Researcher: The target is the Pathogenicity locus protein from the Terrabacteria group: MKSELTKIPGIGNNMAEHLIKAGYPTIESLKGKSPDDVYAADCAAQGVIVDRCALYCYRLALHYADHGGQLPPNKQNWWDWKG

The starting design is a 94-residue minibinder: QSPEEIIEELVKEAEKILPKRYRRRLRRALRLIRRARKKAEQGSSKAQRKLEKAEEMLAEQLQHALNAYKAGSEKQLEEILDMIENGAEAVAEQ

Here is the predicted structure of the unmutated complex.
């Protein structure tokens, strides 16, 4: 079964499972959240320090959720959210 | 040292230590990037800059993937490989 979270650019099945387990099962549940908090929840749910590129994916994901699926023209890929 | 040269060195290391199934995924991703580079060389400087950013991402993620495998985390390696494949596919579509 494919989560609606995979509609977010850069979120595949593995990252969608991370978000669900961390307490963010839907795009709506991401609205208004902090990417640092989402990343911390992910690490806590996994019991390990998740690769930092997941944080870049979550920065994109939160912007996507907060802006009706719109992303800045110069930040369309998850690696654009590194800094 | 260019991102392309870094990638080639990391792929050589990956060929030595990773199981065959992961090597196959890396080879596919690398093929996509090489095709995109060929296309970008005939394109605008904007297209070339976008490819360079993707190659920098690939080099960094390859290092993370190798580090994850060496630390015994096959789950983390698989997650990083998914990110690499997603990036390579995105570049190839541009």
């Amino acid at each position: 079964m494919k989560s609606e979270l995979t509609k977010i650019p850069g979120i595949g099945n593995n990252m969608a499972e991370h978000l669900i387990k961390a307490g963010y099962p839907t795009i709506e549940s991401l609205k208004g959240k902090s990417p640092d908090d989402v990343y911390a929840a992910d690490c806590a749910a996994q019991g390990v320090i998740v690769d930092r590129c997941a944080l870049y994916c979550y920065r994109l994901a939160l912007h996507y959720a907060d802006h009706g699926g719109q992303l800045p023209p110069n930040k369309q890929n998850w690696w654009d959210w590194k800094g | 040292q260019s991102p392309e040269e870094i990638i080639e060195e990391l792929v050589k290391e990956a060929e030595k230590i990773l199981p065959k199934r992961y090597r196959r995924r890396l080879r596919r991703a690398l093929r996509l990037i090489r095709r995109a580079r060929k296309k970008a060389e005939q394109g605008s400087s904007k297209a070339q800059r976008k490819l360079e950013k993707a190659e920098e991402m690939l080099a960094e993620q390859l290092q993370h993937a190798l580090n994850a495998y060496k630390a015994g985390s096959e789950k983390q390696l698989e997650e990083i490989l998914d990110m690499i494949e997603n990036g390579a596919e995105a570049v190839a579509e541009q």

How does it sit?

Modeller: Every structure and binding outcome here is computed, not measured. The binder uses its third and fourth helices. Its Met57, Gln61, Met83 and Val91 cover a patch formed by target Cys53, Trp78 and Trp79. Binder Lys53 and Glu60 form salt bridges with target Asp80 and Lys82, while binder His64, Glu79 and Asp82 hydrogen-bond to target Asp51, His18 and Asn14, respectively.

Researcher: Taking that as the running best, how does the glutamine 94 to methionine variant compare in affinity?

Modeller: Its predicted affinity matches closely, so the starting design stays. Binder Gln94, in a loop, only grazes target Asn77, and methionine finds no lasting partner.

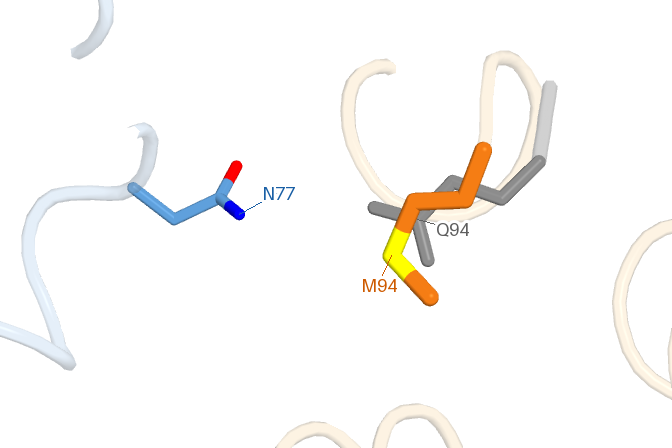
Glutamine 94 to methionine near target Asn77, with the old side chain gray, the new one orange and target residues blue. Only one of the repeated predictions is pictured each time, with dashes for its possible hydrogen bonds; only those that persist from model to model count as bonds in the text.

Researcher: Does glutamate 60 to aspartate, with aspartate 82 to proline, make it bind more tightly?

Modeller: No, less tightly in the prediction. The original residues engage target Lys82 and Asn14. Aspartate has less reach and proline tends to disrupt helices, but the variant cannot be placed reliably, and neither mutation can be blamed alone.

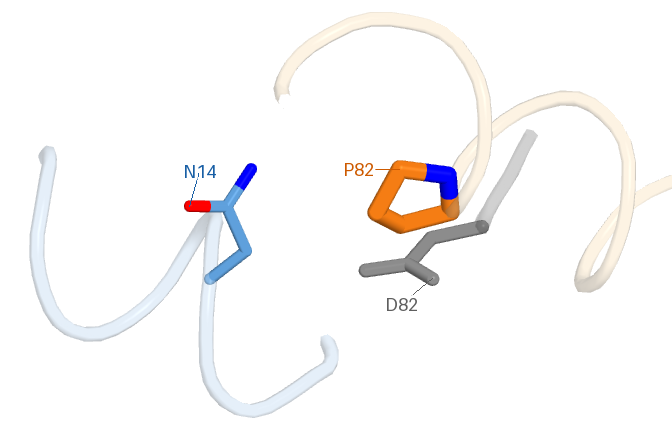
Aspartate 82 to proline, with target Asn14.

Researcher: Does lysine 75 to glutamate undermine what the running best does well?

Modeller: Yes, it undermines predicted binding. Binder Lys75, on helix 4, only brushes target His18 and Gln46. The variant's placement is uncertain, so the contacts do not explain why reversing the charge hurts.

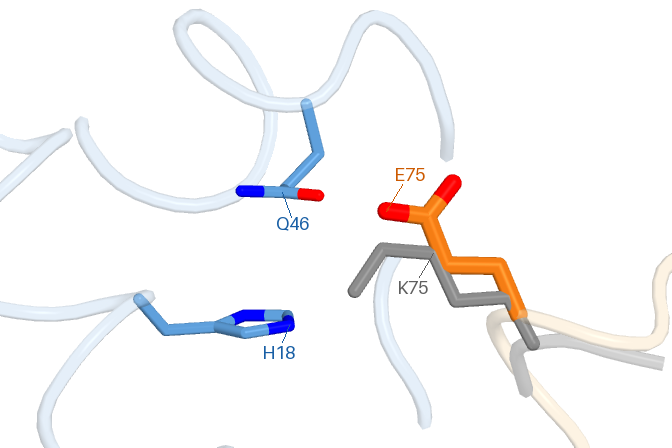
Lysine 75 to glutamate, with target His18 and Gln46.

Researcher: Is glutamine 61 to leucine an upgrade?

Modeller: Yes, a large predicted upgrade, and it becomes the running best. Both side chains reach from helix 3 to target Cys53 and Trp78, and leucine may suit those nonpolar neighbours better than an amide does. Binder Asn86 also gains a hydrogen bond to target Trp78, and binder Ala90 settles against target Trp79.

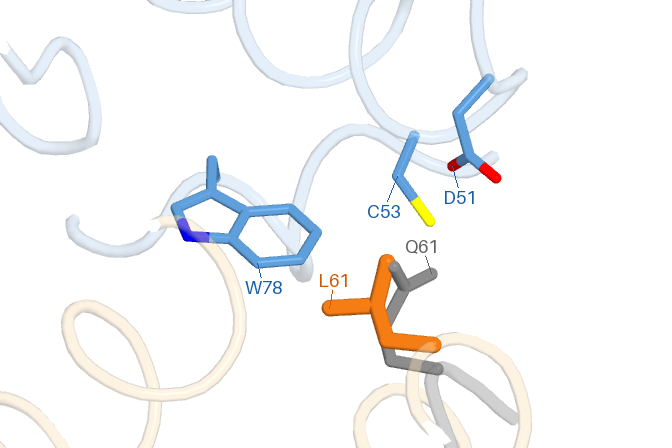
Glutamine 61 to leucine, with target Asp51, Cys53 and Trp78.

Researcher: How does histidine 64 to asparagine compare with that running best?

Modeller: It falls short in predicted affinity. Binder His64, on helix 3, both hydrogen-bonds to target Asp51 and rests against it. Asparagine keeps only the hydrogen bond, suggesting that the ring's packing matters too.

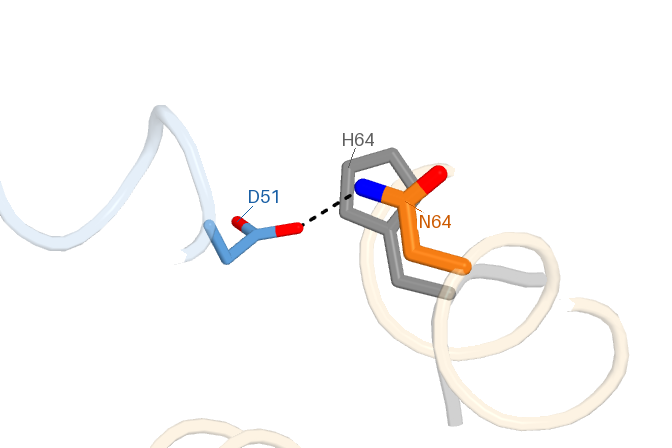
Histidine 64 to asparagine, with target Asp51.

Researcher: Does the leucine 61 to glutamate variant bind more tightly?

Modeller: Yes, it is predicted to, and it is carried forward. Glutamate keeps the contact with target Cys53, loses the one with Trp78 and brings a negative charge near target Asp51, so its own contacts do not explain the gain. The benefit may be indirect, since binder Met83 leaves target Asp51 for the less polar Cys57 and Trp78.

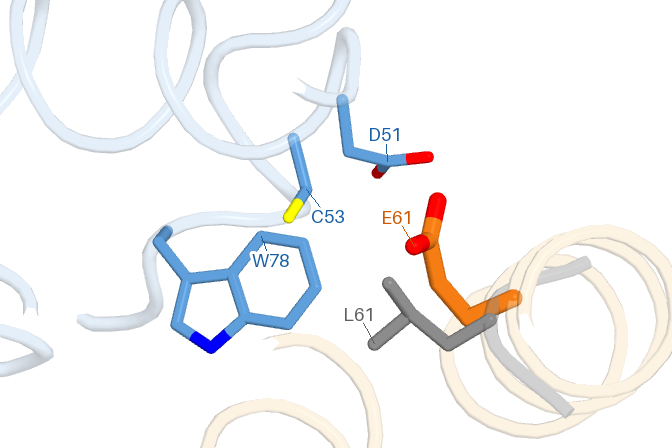
Leucine 61 to glutamate, with target Asp51, Cys53 and Trp78.

Researcher: Do isoleucine 80 to asparagine and asparagine 86 to threonine together undermine the running best?

Modeller: Yes, predicted binding suffers badly. On helix 4, Ile80 lies against target Asp51, while binder Asn86 meets target Gly10 and hydrogen-bonds to Trp78. Both replacements only skim those partners, and either loss could be responsible.

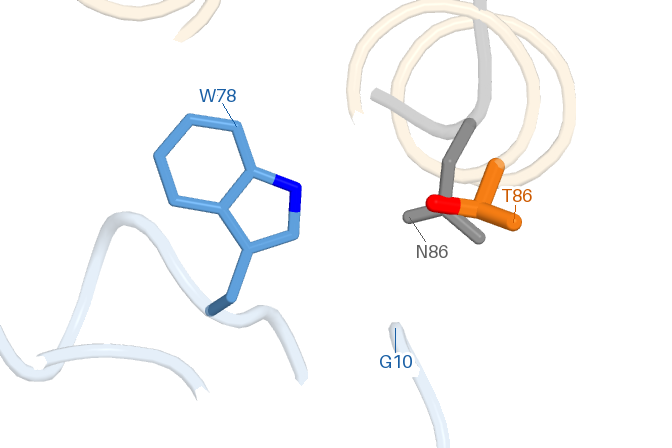
Asparagine 86 to threonine, with target Gly10 and Trp78.

Researcher: Is glutamate 79 to proline an upgrade?

Modeller: No, a steep predicted downgrade. Binder Glu79 lies against target Asn14 and His18, hydrogen-bonding to the latter. Proline touches target Met15 and His18 without that bond. Lacking a backbone amide hydrogen, it probably also strains helix 4.

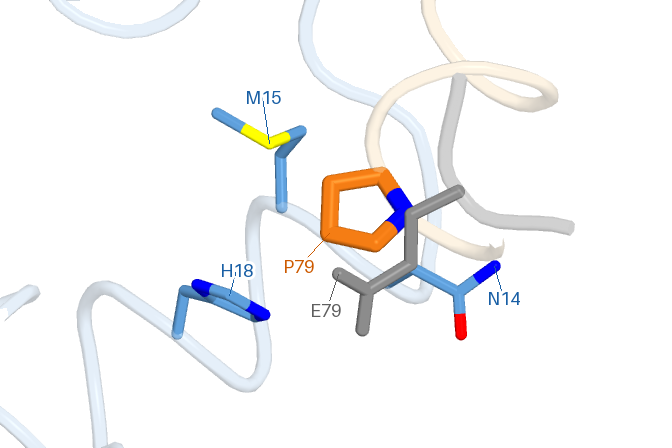
Glutamate 79 to proline, with target Asn14, Met15 and His18.

Researcher: How does glutamate 79 to phenylalanine compare in affinity?

Modeller: It is predicted to outperform the running best, and takes its place. The hydrogen bond to target His18 goes here too, but the ring spreads across target Met15, His18, Val50, Asp51 and Ala54. Filling that partly nonpolar pocket appears to be worth more than the bond.

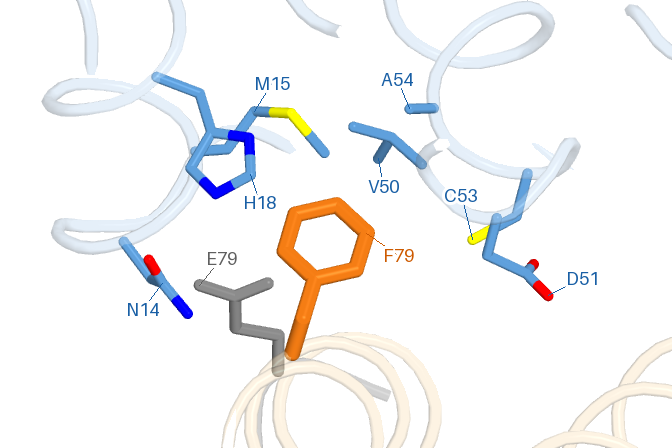
Glutamate 79 to phenylalanine, with target residues including Met15, His18, Val50, Asp51 and Ala54.

Researcher: Does glutamate 15 to lysine, with histidine 64 to aspartate, tighten binding?

Modeller: No, modelled binding is weaker. Binder position 15, on helix 1, has no stable target contact either way. Binder Asp64 replaces histidine's hydrogen bond and packing with a like charge beside target Asp51. That is the likelier cause, though this variant does not separate the two.

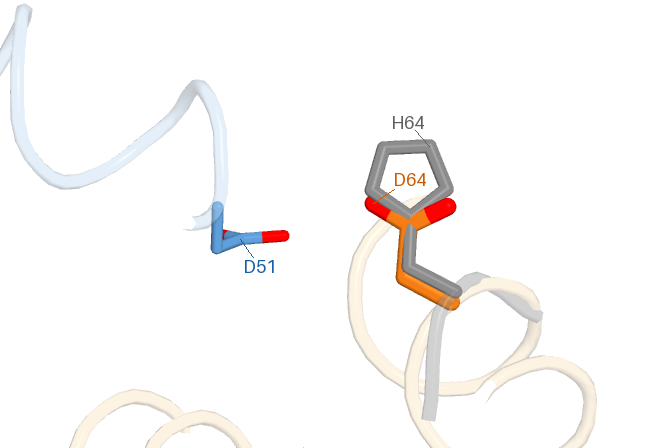
Histidine 64 to aspartate, with target Asp51.

Researcher: Does asparagine 86 to serine undermine the running best?

Modeller: Yes, it undermines predicted binding. Serine loses the hydrogen bond to target Trp78 and hardly reaches target Gly10. Its hydroxyl can form hydrogen bonds, but the side chain is probably too short here.

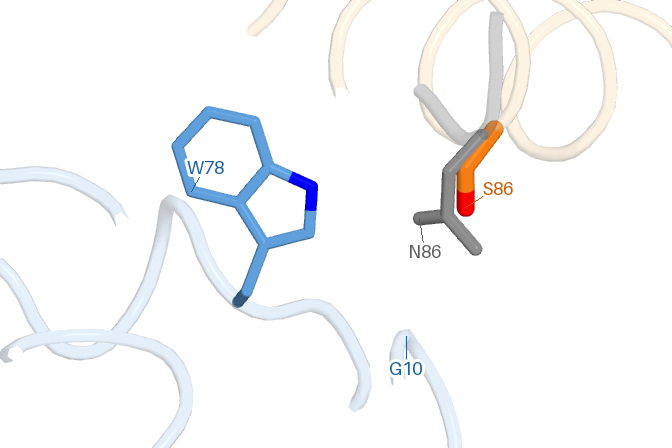
Asparagine 86 to serine, with target Gly10 and Trp78.

Researcher: Is methionine 57 to leucine an upgrade?

Modeller: No, a predicted downgrade. In the running best, Met57 stretches from helix 3 across target Tyr56, Trp78, Trp79 and Lys82. Leucine keeps all but Trp78, and the salt bridge from binder Lys53 to target Asp80 disappears. Both side chains are hydrophobic, so the difference may lie in how their shapes meet target Trp78.

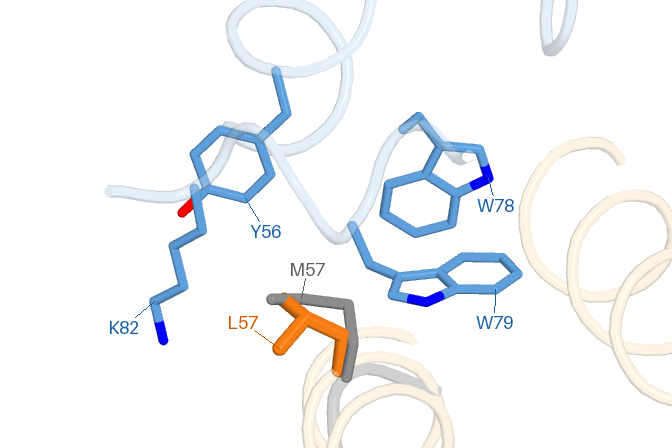
Methionine 57 to leucine, with target Tyr56, Trp78, Trp79 and Lys82.

Researcher: How does phenylalanine 79 to lysine, with alanine 90 to glycine, compare?

Modeller: It falls far short in predicted affinity. Lysine leaves the ring's pocket for target Gln46 and Val48, hydrogen-bonding to Gln46. Glycine loses alanine's faint contact with target Asn77 and Trp79 and may loosen helix 4. The vacated pocket is a plausible cause, but both mutations could contribute.

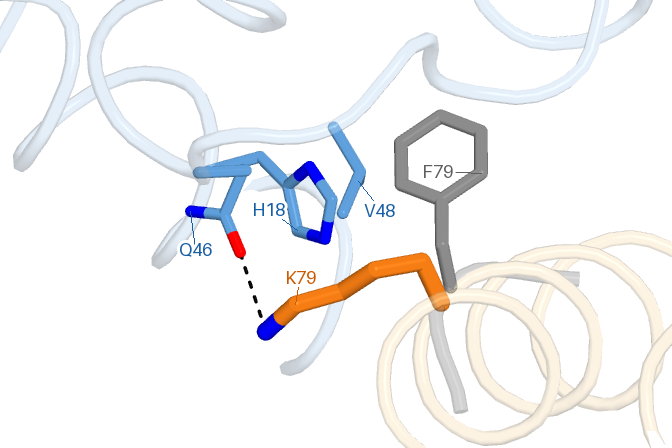
Phenylalanine 79 to lysine, with target His18, Gln46 and Val48 and the old binder overlaid on the new pose.

Researcher: Does alanine 54 to glycine, with asparagine 86 to tyrosine, give tighter binding?

Modeller: No, it is expected to bind less tightly. Binder Ala54, on helix 3, rests on target Trp79, which glycine scarcely reaches. Tyrosine stays against target Gly10 but loses the hydrogen bond to Trp78. Each mutation gives something up, and their shares are unknown.

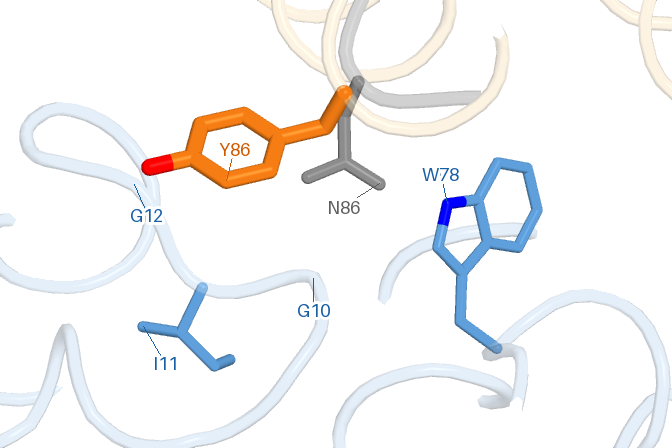
Asparagine 86 to tyrosine, with target Gly10, Ile11, Gly12 and Trp78.

Researcher: Does methionine 83 to tyrosine undermine the running best?

Modeller: Yes, severely, according to the prediction. Both residues reach from helix 4 to target Met15, Cys53, Cys57 and Trp78. With tyrosine, however, binder Phe79 loses target Asp51 and binder Asn86 loses target Gly10. A rigid ring with a polar tip may crowd a space that flexible methionine fits.

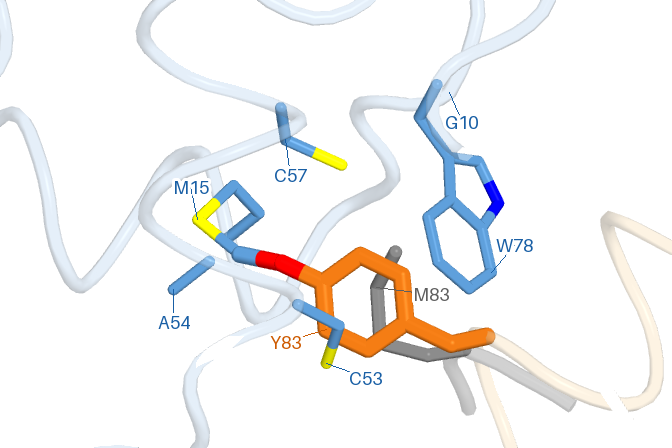
Methionine 83 to tyrosine, with target residues including Met15, Cys53, Cys57 and Trp78.

Researcher: Is glutamate 61 to aspartate an upgrade?

Modeller: No, a large predicted downgrade. In the current running best, Glu61 lies against target Cys53 and Trp78. The shorter aspartate reaches neither, yet remains near target Asp51, so it seems to keep the repulsion without the compensating packing.

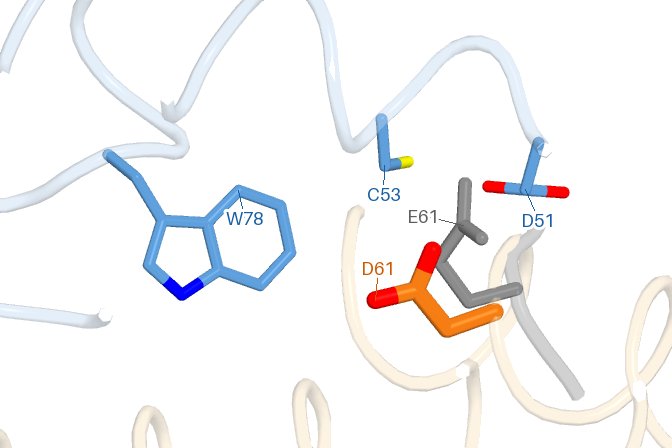
Glutamate 61 to aspartate, with target Asp51, Cys53 and Trp78.

Researcher: How does phenylalanine 79 to serine compare in affinity?

Modeller: It is predicted to fall far short. Serine only grazes target His18, Val48 and Val50, and the binder shifts on the target. As a single mutation, it strengthens the inference that this pocket needs a large nonpolar side chain.

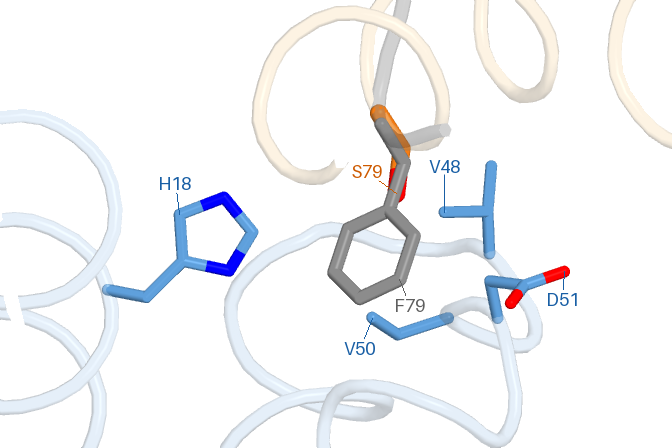
Phenylalanine 79 to serine, with target His18, Val48, Val50 and Asp51 and the old binder overlaid on the new pose.

Researcher: Does the glutamate 61 to lysine variant bind more tightly?

Modeller: No, far less tightly in the prediction. Lysine forms a salt bridge with target Asp51 and still meets Trp78, but leaves Cys53. Binder His64 also loses its hydrogen bond to target Asp51, as does binder Asn86 to target Trp78. The new charge pair may displace more useful interactions.

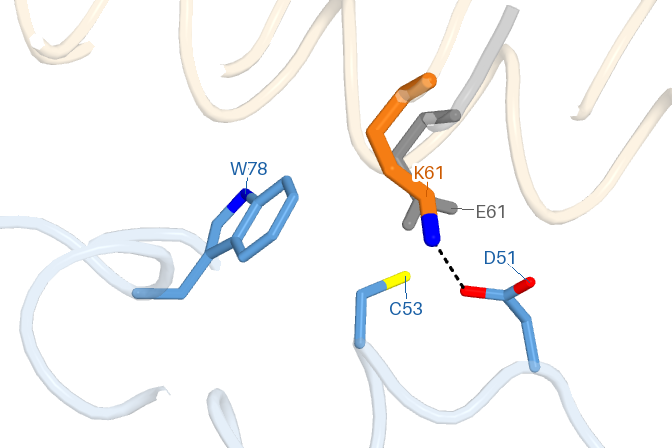
Glutamate 61 to lysine, with target Asp51, Cys53 and Trp78.

Researcher: Do methionine 57 to valine and valine 91 to alanine together undermine the running best?

Modeller: No, they build on its predicted binding, and both are kept. Binder Val57 gives up target Tyr56 and Lys82 but, unlike leucine, holds both Trp78 and Trp79. Binder Ala91 retains little of valine's contact with target Trp79. Smaller side chains may let their neighbours approach, since binder Leu58, Ala90 and Gln94 now engage target Trp78, Trp79 and Asn77, respectively. Neither mutation can take the credit alone.

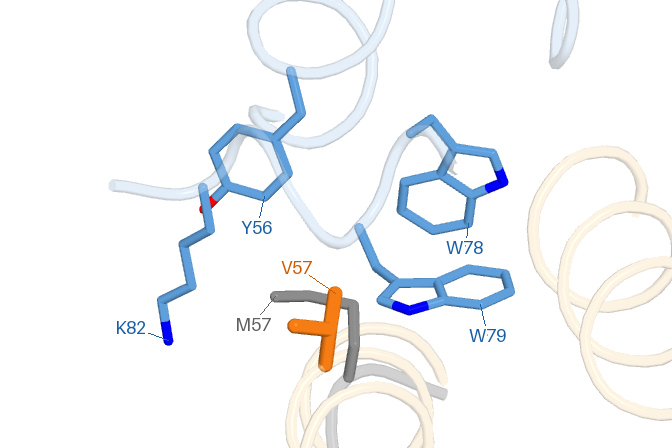
Methionine 57 to valine, with target Tyr56, Trp78, Trp79 and Lys82.

Researcher: Which design is best overall?

Modeller: The one carrying methionine 57 to valine, glutamine 61 to glutamate, glutamate 79 to phenylalanine and valine 91 to alanine. It is predicted to bind far better than the start, with a confidently modelled interface. Its sequence is: QSPEEIIEELVKEAEKILPKRYRRRLRRALRLIRRARKKAEQGSSKAQRKLEKAEEVLAEELQHALNAYKAGSEKQLEFILDMIENGAEAAAEQ

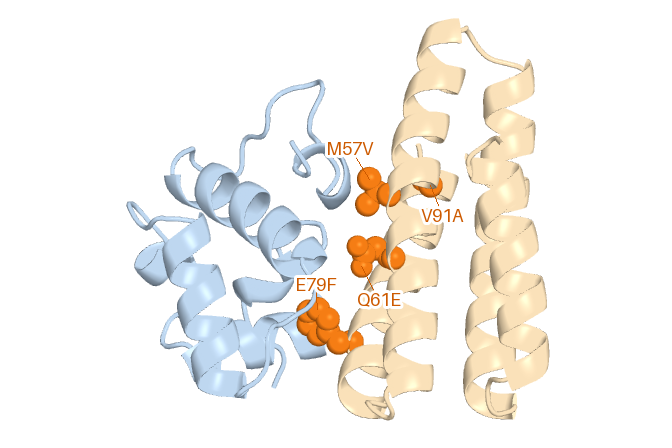
The final complex, with the target pale blue, the binder pale orange and side chains that differ from the start as orange spheres.

Researcher: What does this target want from a binder?

Modeller: The predictions favor closely fitted packing from helices 3 and 4. That means an aromatic ring at binder position 79 for the pocket around target Met15, His18 and Val50, and flexible methionine at 83 against target Cys53 and Cys57. Beside target Trp78 and Trp79, they favor the compact pairing of binder Val57 and Ala91. At binder position 61, reaching target Cys53 seems necessary, and glutamate does best despite the nearby like charge.

Around that core, they favor polar residues that both pack and hydrogen-bond: binder His64 against target Asp51, and binder Asn86 between target Gly10 and Trp78. In the binder, they count against proline in helix 4, small or charged residues at 79, tyrosine at 83, and aspartate or lysine at 61, even though that lysine gains a salt bridge.